# Shaping a nanobody against sulfur reduction protein DsrE

The target is the bacterial sulfur reduction protein DsrE: MAKLVFISTHGPDDVERASLPWALATASLASGHEVHMYLQGPAVELLKKEDGAQGLHHEPFPALDELIELFLEAEGHLYGCAPCLQSRGLTQDDLLDGVKIVGGAAMVDQCLTADKVFTYA

The starting nanobody is: DVQLQASGGGSVQAGGSLRLSCVASQNLTSSFTLGWYRQVPGSQRERVALIFGGKLKYAGSVEGRFTISRDNAKNSIYLQMNNLKPEDSAVYYCRAISLMDYWGQGTQVTVSS

Predicted structure:
């Protein structure tokens, strides 16, 4: 078992690129690893309860909302960039249950304690 | 590419049993999420059973009656369905997810009163 951190920056703006970190993160959870997903920029839109990931699907990957559901069901750790959410007018009440809103210091601490960090620009 | 072939469907009386099989064209490693789904015409498909991270998960309507399993030597996923009810009638699809989403062609299960 390893601790893996994923840093994703795409959401509705680029559904293919958005899907890549989620697909690999879900496979990592299936393999029994501890997975932390940190969303920045447009990626934070995927965290919304309503109109977040619904309808976003780039085949041959599973639909984004299904990947996120699987991630959470497997107890994946999900984080949203605080200034990214604030600039979009999003608060905790707008987000999926279990999302942690964090700043840069918390993200750096997660990366420093990870076995591997996967970044997706 | 992973190809999935589902089989084992058929007609059975209520209270009966069926065993569905799904054979993959390649080894299904631990990184795969494996499952069985079902669909009644006019409805969205629904998850019946899942193997994910070594855990087994079931829809509430089938828990205690259905068992999902895998046999790595045979590249196969199974669904043992006991005490079948008419509401279990559907097309059953096996699914394997790793990076990409793979579906079997479906097998019909019909349960009569």
């Amino acid at each position: 078992m390893a601790k893996l951190v994923f840093i994703s920056t795409h959401g509705p703006d680029d559904v293919e690129r958005a899907s890549l970190p989620w697909a690999l993160a879900t496979a990592s959870l299936a393999s029994g690893h501890e997975v932390h997903m940190y969303l920045q920029g447009p990626a934070v839109e995927l965290l919304k309860k309503e109109d977040g990931a619904q309808g976003l699907h780039h085949e041959p990957f599973p639909a984004l909302d299904e990947l996120i559901e699987l991630f959470l069901e497997a107890e994946g750790h999900l984080y949203g960039c605080a200034p990214c959410l604030q600039s979009r007018g999003l608060t905790q009440d707008d987000l999926l249950d279990g999302v942690k809103i964090v700043g840069g210091a918390a993200m750096v601490d997660q990366c420093l304690t990870a076995d591997k960090v996967f970044t997706y620009a | 590419d992973v190809q999935l072939q589902a089989s084992g469907g058929g007609s059975v009386q209520a209270g009966g049993s069926l065993r569905l099989s799904c054979v993959a064209s390649q080894n299904l490693t631990s990184s795969f999420t494996l499952g069985w789904y079902r669909q009644v015409p006019g409805s969205q498909r629904e998850r019946v059973a899942l193997i994910f991270g070594g855990k087994l998960k079931y829809a509430g309507s089938v828990e205690g009656r259905f068992t999902i399993s895998r046999d790595n030597a045979k590249n196969s996923i199974y669904l043992q369905m006991n005490n079948l009810k008419p509401e279990d009638s559907a097309v059953y699809y096996c699914r394997a997810i790793s990076l990409m989403d793979y579906w079997g062609q479906g097998t019909q299960v019909t349960v009569s009163s």

All structures and binding effects here are computed predictions, not laboratory measurements.

## 1. Positions 32, 53 and 101

The binder's Phe32 and Gly53 graze target Ala30, while its Asp101 makes a backbone hydrogen bond to target Pro60 and rests on Pro62. Would we regret ordering p.Phe32Pro, p.Gly53Ser and p.Asp101Ser together? Probably; predicted binding gets worse, so the start remains our working design.

Pro32 and Ser53 settle against target Ala30, and Ser101 keeps the old contacts while removing a like charge near target Glu66. That all sounds helpful, but binder Phe52 loses target Leu29, which may offset it.

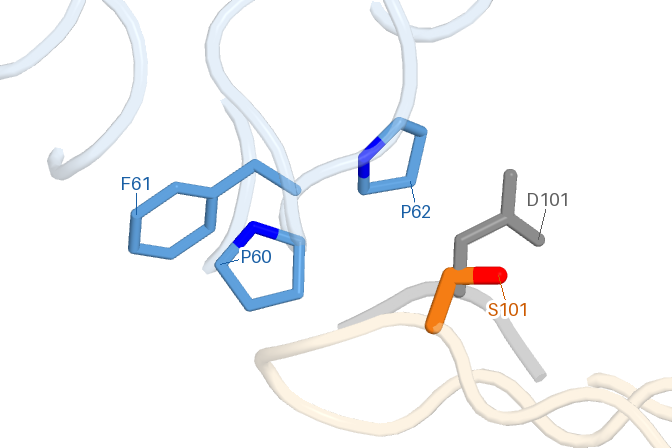
The replacement p.Asp101Ser, with the old side chain gray, the new one orange, and target Pro60, Phe61 and Pro62 blue. In every panel, a dashed line is a polar contact in that particular model; some don't hold up in repeat predictions, and the text doesn't count them.

## 2. Positions 30 and 53

Binder Ser30 skims target Ala30 and Ser31, and binder Gly53 skims target Leu29 and Ala30. Do p.Ser30Leu and p.Gly53Phe disrupt association? Yes, severely, in the prediction.

Leu30 finds no lasting partner, while Phe53 covers target Leu29, Ala30 and Ala74. The new ring may crowd its neighbor, since binder Phe52 loses target Thr26 and Leu29. Binder Arg47 also loses its salt bridge to target Glu73.

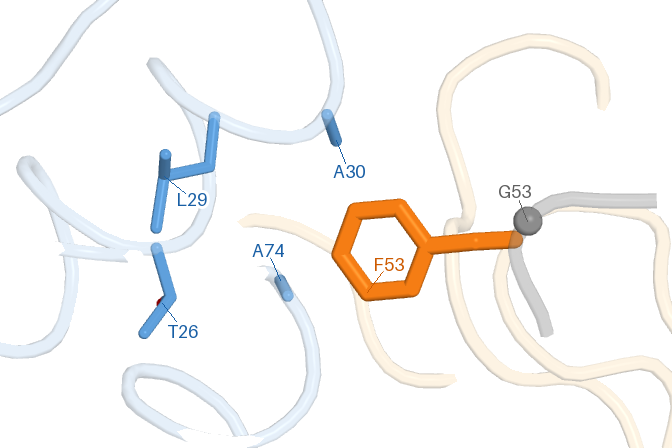
The replacement p.Gly53Phe near target Thr26, Leu29, Ala30 and Ala74, with the old binder overlaid on the new pose.

## 3. Positions 52 and 95

Binder Phe52 lies across target Thr26, Leu29, Ala30, Leu70 and Ala74, and binder Arg95 pairs with target Glu66. Are p.Phe52Thr and p.Arg95Val a gain-of-affinity pair? No, predicted affinity falls sharply.

This variant cannot be placed reliably on the target. Removing both a large nonpolar contact and a salt bridge is the likely cause, though we cannot divide the blame.

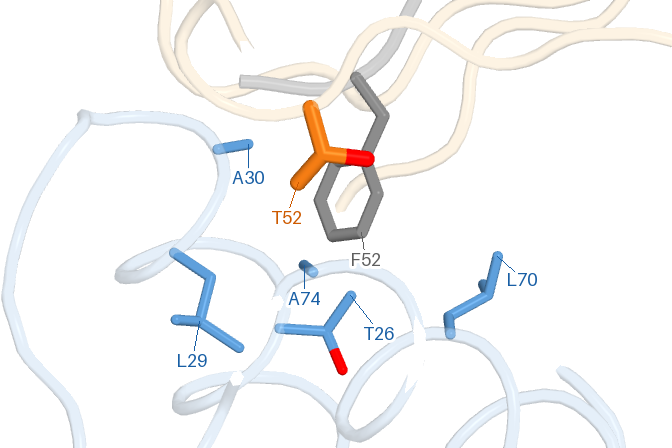
The replacement p.Phe52Thr with target Thr26, Leu29, Ala30, Leu70 and Ala74.

## 4. Positions 31 and 33

In the binder's CDR1 loop, Ser31 and Thr33 only brush the target helix around Ala30. If the binder carried p.Ser31Gly and p.Thr33Val, would binding get stronger? Yes, it is predicted to, and this variant becomes the working design.

Both new residues still touch lightly, so the contacts do not explain the gain. Perhaps shedding hydroxyl groups suits this alanine-rich surface, or glycine lets the loop relax.

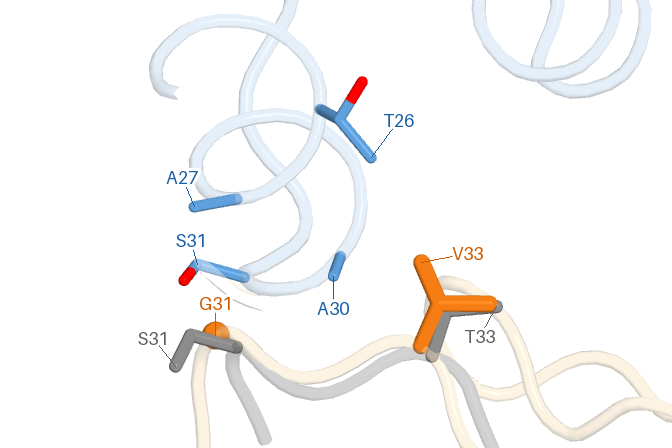
The replacements p.Ser31Gly and p.Thr33Val beside target Thr26, Ala27, Ala30 and Ser31.

## 5. Positions 50, 100 and 101

Binder Leu50 just reaches target Leu70, while binder Met100 and Asp101 hold the target loop at Pro60. Do p.Leu50Phe, p.Met100Ile and p.Asp101Tyr leave binding unchanged? No, computed binding drops steeply.

Phe50 now presses on target Leu70, Ile100 adds target Phe61, and Tyr101 spreads from target Glu59 to Pro62. Yet the backbone hydrogen bond to Pro60 disappears, and binder Ile97 leaves Pro62. The added bulk may spoil the alignment of the two loops.

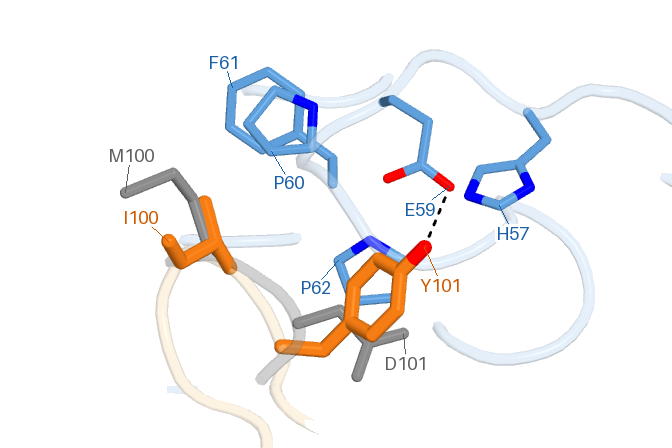
The replacements p.Asp101Tyr and p.Met100Ile along target Glu59 to Pro62.

## 6. Positions 52 and 99

Binder Phe52 spans target Leu29, Ala30, Leu70 and Ala74, and binder Leu99 sits on target Ala23 and Leu24. Are p.Phe52Trp and p.Leu99Phe an order we would regret? Probably; modelled binding weakens.

Phe99 adds target Phe61, but Trp52 trades target Leu29 and Ala30 for Glu73, and binder Ile97 loses target Pro62. Tryptophan may be too broad to sit where phenylalanine does.

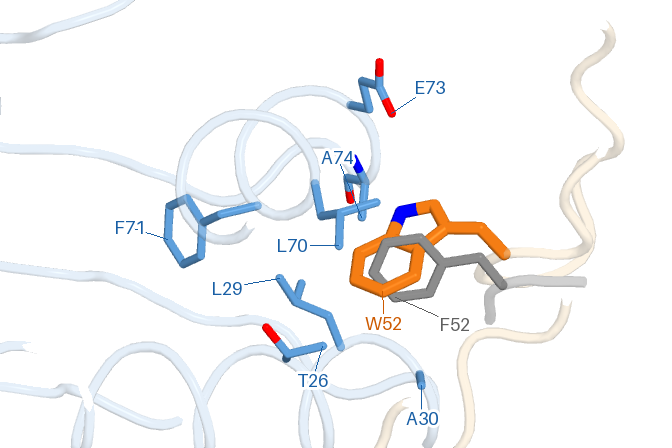
The replacement p.Phe52Trp among target Leu29, Ala30, Leu70, Glu73 and Ala74.

## 7. Positions 57 and 100

Binder Lys57 hydrogen-bonds to the backbone of target Glu73, and binder Met100 leans on target Pro60. Do p.Lys57His and p.Met100Trp disrupt association? No, predicted association is about the same, and the working design stays.

His57 gives up the hydrogen bond, while Trp100 still rests on Pro60. Neither that bond nor the methionine appears essential.

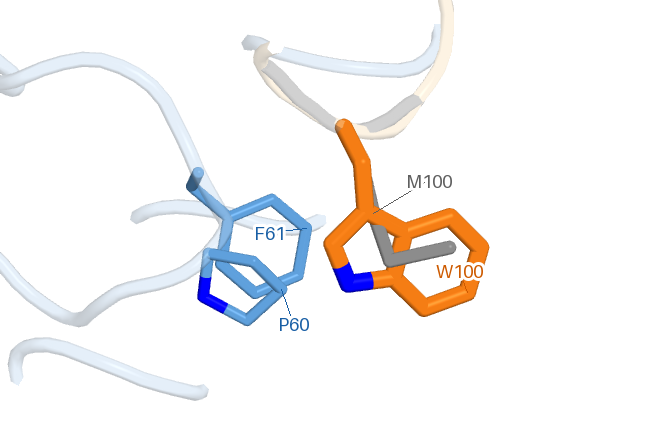
The replacement p.Met100Trp next to target Pro60 and Phe61.

## 8. Positions 52 and 95

Recall that binder Phe52 covers a largely nonpolar patch and binder Arg95 pairs with target Glu66. Do p.Phe52Tyr and p.Arg95Ile bring a gain of affinity? No, they greatly reduce computed affinity.

Tyr52 keeps only target Ala74, Ile95 has no stable partner, and the binder's backbone bond to target Pro60 breaks. A hydroxyl is probably unwelcome on that patch, and isoleucine cannot supply the missing charge.

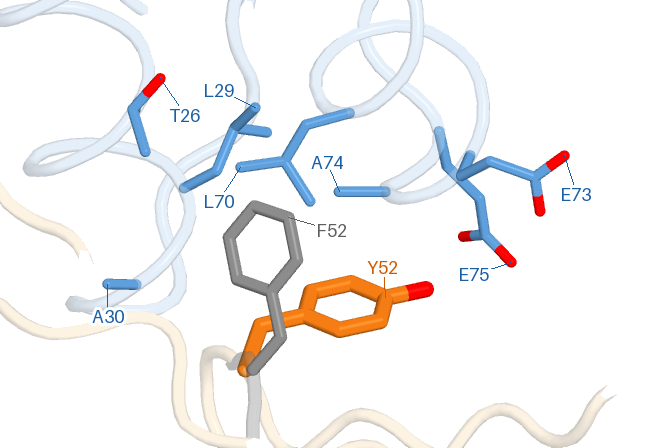
The replacement p.Phe52Tyr with target Leu29, Ala30, Leu70 and Ala74.

## 9. Positions 57 and 99

Binder Lys57 bonds to the backbone of target Glu73, and binder Leu99 meets target Ala23 and Leu24. With p.Lys57Phe and p.Leu99Ile, would binding get stronger? Yes, the prediction is stronger, and both replacements enter the working design.

Phe57 merely brushes Glu73, while Ile99 keeps leucine's partners and adds target Phe61. Isoleucine's branching may fit this hydrophobic corner better, but neither replacement is tested alone.

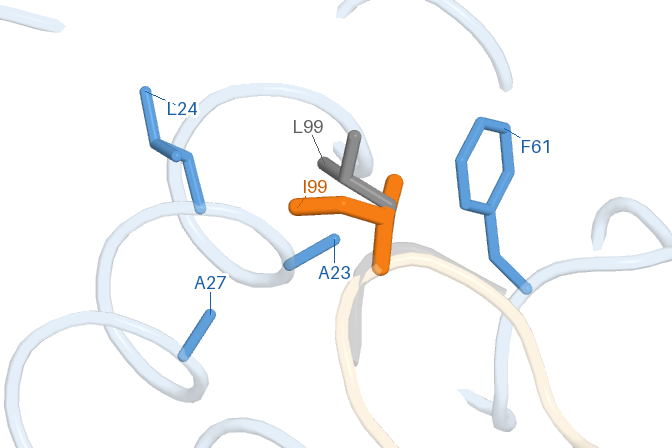
The replacement p.Leu99Ile among target Ala23, Leu24, Ala27 and Phe61.

## 10. Positions 57, 95 and 101

The binder's Phe57 grazes target Glu73, its Arg95 pairs with target Glu66, and its Asp101 holds target Pro60 and Pro62. Do p.Phe57His, p.Arg95Ser and p.Asp101Gln leave binding unchanged? No, predicted binding is far weaker.

His57 and Gln101 preserve their predecessors' contacts, whereas Ser95 loses its hold on the target. That makes the missing arginine the leading suspect, even though binder Arg47 picks up salt bridges to target Glu66 and Glu69.

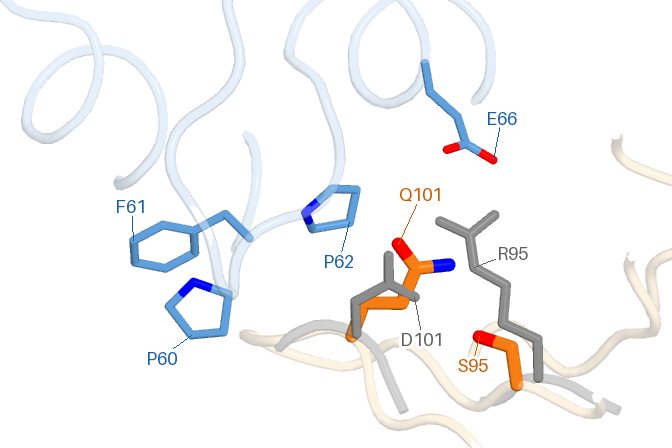
The replacements p.Asp101Gln and p.Arg95Ser near target Pro60, Phe61, Pro62 and Glu66.

## 11. Positions 30 and 98

Binder Ser30 now hydrogen-bonds to target Ser31, and binder Ser98 skims target Ala23 and Ala27. Would we regret ordering p.Ser30Ala and p.Ser98Ile? Not really; expected binding hardly moves, and neither is carried forward.

Ala30 in the binder loses the hydrogen bond, and Ile98 only just reaches target Ala27. The bond may be worth little because water can take its place.

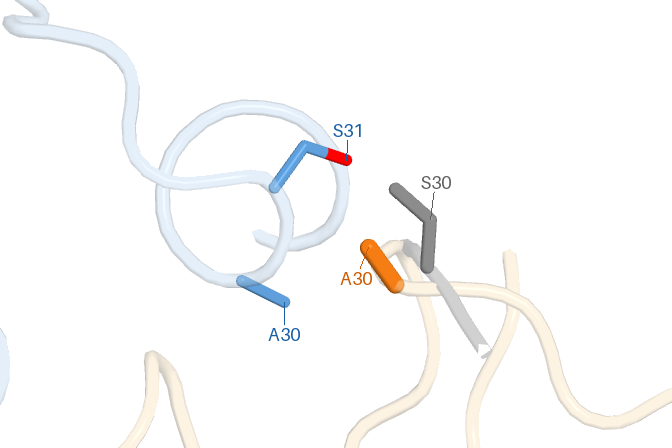
The replacement p.Ser30Ala opposite target Ala30 and Ser31.

## 12. Positions 31, 52 and 98

The backbone of binder Gly31 bonds to target Ser31, binder Phe52 occupies its nonpolar patch, and binder Ser98 lies near target Ala27. Do p.Gly31Gln, p.Phe52Arg and p.Ser98His disrupt association? Yes, modelled association suffers.

Gln31 and His98 make only glancing contact. Arg52 forms a salt bridge with target Glu73 but abandons Thr26, Leu29 and Leu70, and binder Lys55 loses target Glu75. A new charge pair apparently cannot repay those losses.

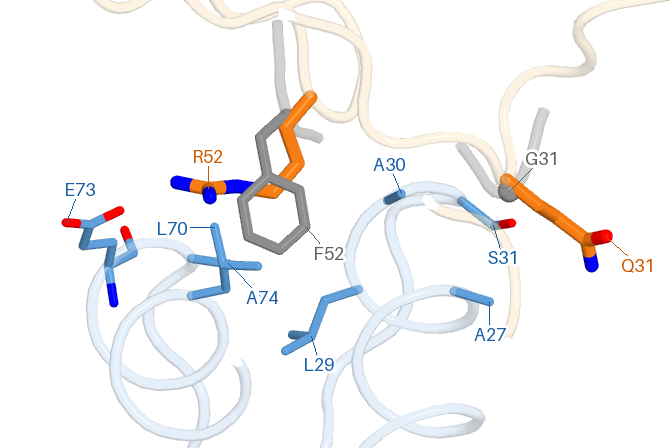
The replacements p.Phe52Arg and p.Gly31Gln with target Leu29, Ala30, Ser31, Leu70 and Glu73.

## 13. Positions 53, 57 and 95

Binder Gly53 skirts target Leu29 and Ala30, binder Phe57 brushes target Glu73, and binder Arg95 bridges to target Glu66. Are p.Gly53Val, p.Phe57Tyr and p.Arg95Asp a gain-of-affinity combination? No, predicted affinity is much lower.

No trustworthy arrangement emerges, so we have no contacts to read. Aspartate would put a negative charge opposite Glu66, plausibly turning attraction into repulsion.

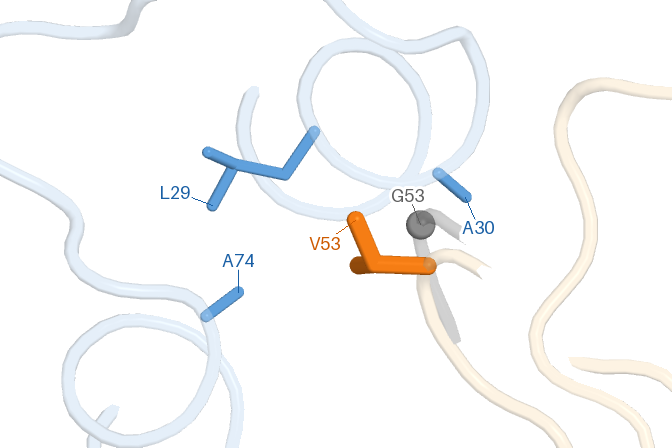
The replacement p.Gly53Val with target Leu29, Ala30 and Ala74.

## 14. Positions 53, 57 and 101

The binder's Gly53 and Phe57 lightly touch the target helices, and its Asp101 bonds to the backbone of target Pro60. If it carried p.Gly53Trp, p.Phe57Lys and p.Asp101Met, would binding strengthen? No, it is predicted to weaken greatly.

Trp53 lies on target Ala30, Ser31 and Gly32, Lys57 does not recover its hydrogen bond, and Met101 loses the bond to Pro60. Binder Ile97 and Ile99 also shed contacts, suggesting that the CDR3 loop is unseated.

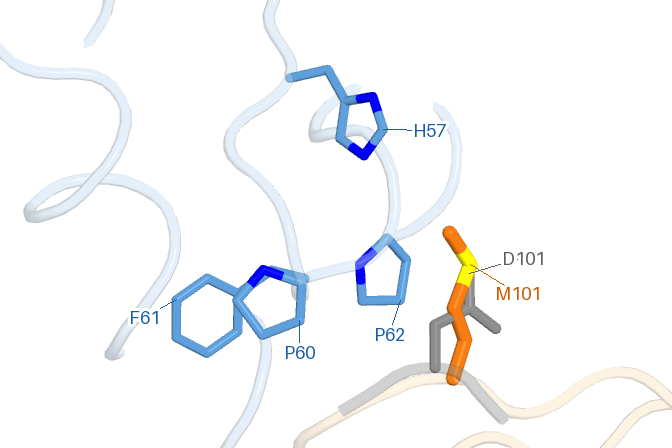
The replacement p.Asp101Met beside target His57, Pro60, Phe61 and Pro62.

## 15. Positions 52 and 99

Binder Phe52 touches both target helices, and binder Ile99 contacts target Ala23, Leu24 and Phe61. Do p.Phe52Leu and p.Ile99Leu leave binding unchanged? Yes, roughly, in the prediction, so the working design stands.

Leu52 retains only target Leu70 and Ala74, and Leu99 lets go of Phe61. Nonpolar character and fit may thus matter more at position 52 than a ring or broad coverage. We should also hesitate to credit Ile99 alone for variant 9.

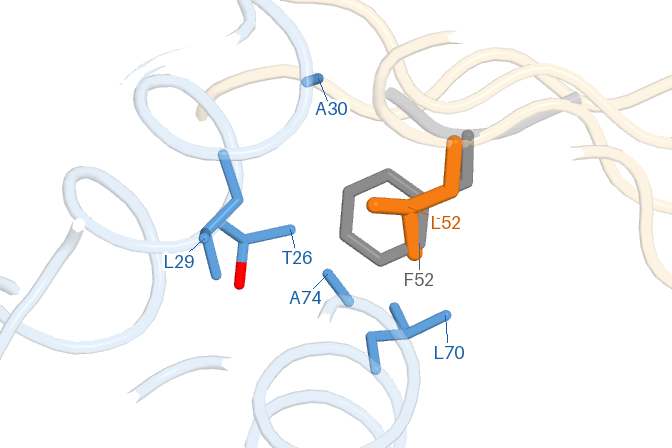
The replacement p.Phe52Leu with target Thr26, Leu29, Ala30, Leu70 and Ala74.

## 16. Positions 30, 98 and 100

Binder Ser30 bonds to target Ser31, binder Ser98 grazes target Ala23 and Ala27, and binder Met100 rests on target Pro60. Would we regret ordering p.Ser30Pro, p.Ser98Phe and p.Met100Ala? No, predicted binding improves, and this becomes the working design.

Phe98 settles onto target Ala27 and Ala100 still reaches Pro60, although CDR1 loses its hydrogen bonds to target Ser31. The ring may bury more nonpolar surface, and proline may stiffen CDR1, but their shares are unknown.

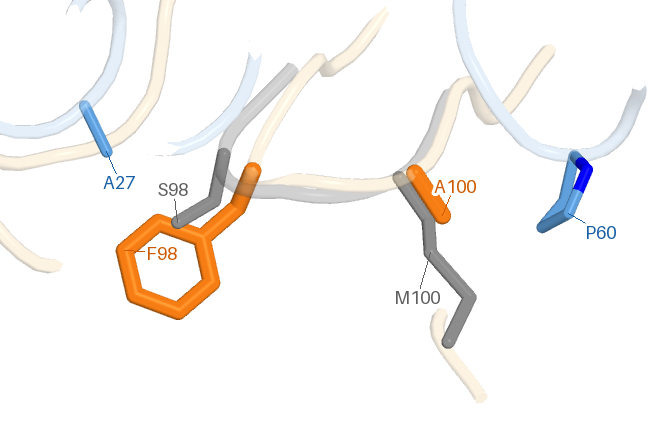
The replacements p.Met100Ala and p.Ser98Phe near target Ala27 and Pro60.

## 17. Positions 31 and 100

Binder Gly31 skims target Ala27, Ala30 and Ser31, and binder Ala100 sits against target Pro60. Do p.Gly31Leu and p.Ala100Trp disrupt association? Yes, computed association weakens.

Leu31 presses on target Ala27 and Trp100 adds target Phe61, so the contacts offer no clear explanation. Variant 7 tolerates Trp100, which hints that losing glycine matters, though alanine could simply be better at position 100.

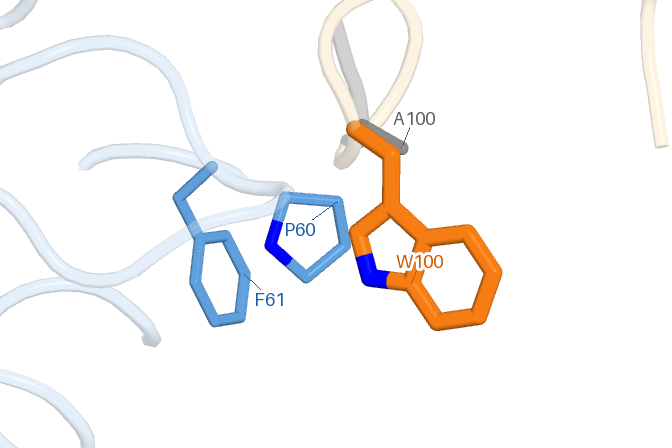
The replacement p.Ala100Trp beside target Pro60 and Phe61.

## What does DsrE want from a binder?

The best design is variant 16, predicted to bind far better than the start. It carries p.Ser30Pro, p.Ser31Gly, p.Thr33Val, p.Lys57Phe, p.Ser98Phe, p.Leu99Ile and p.Met100Ala.

Its sequence is: DVQLQASGGGSVQAGGSLRLSCVASQNLTPGFVLGWYRQVPGSQRERVALIFGGKLFYAGSVEGRFTISRDNAKNSIYLQMNNLKPEDSAVYYCRAIFIADYWGQGTQVTVSS

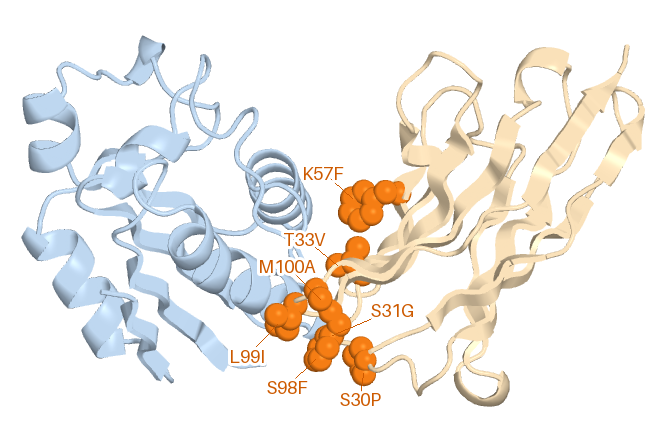
The final complex, with the target pale blue, the binder pale orange and the side chains that differ from the start as orange spheres.

The predictions favor positive charges facing the target's glutamates: binder Arg95, Arg47 and Lys55 pair with target Glu66, Glu73 and Glu75, respectively, and binder Tyr37 also hydrogen-bonds to Glu66. They favor a nonpolar side chain of moderate size at binder position 52, either phenylalanine or leucine. In CDR3, they favor hydrophobic residues: Ile97 on target Pro62, Phe98 on target Ala27, and Ile99 on target Ala23, Leu24 and Phe61. Alanine suffices at binder position 100, beside Asp101 and its backbone bond to target Pro60.

Because replacements always come in groups, the warnings are inferences. The predictions argue most strongly against losing binder Arg95. They also disfavor polar or oversized residues at position 52, enlarging binder Gly31 or Gly53, and replacing Asp101, even when the variant gains contacts.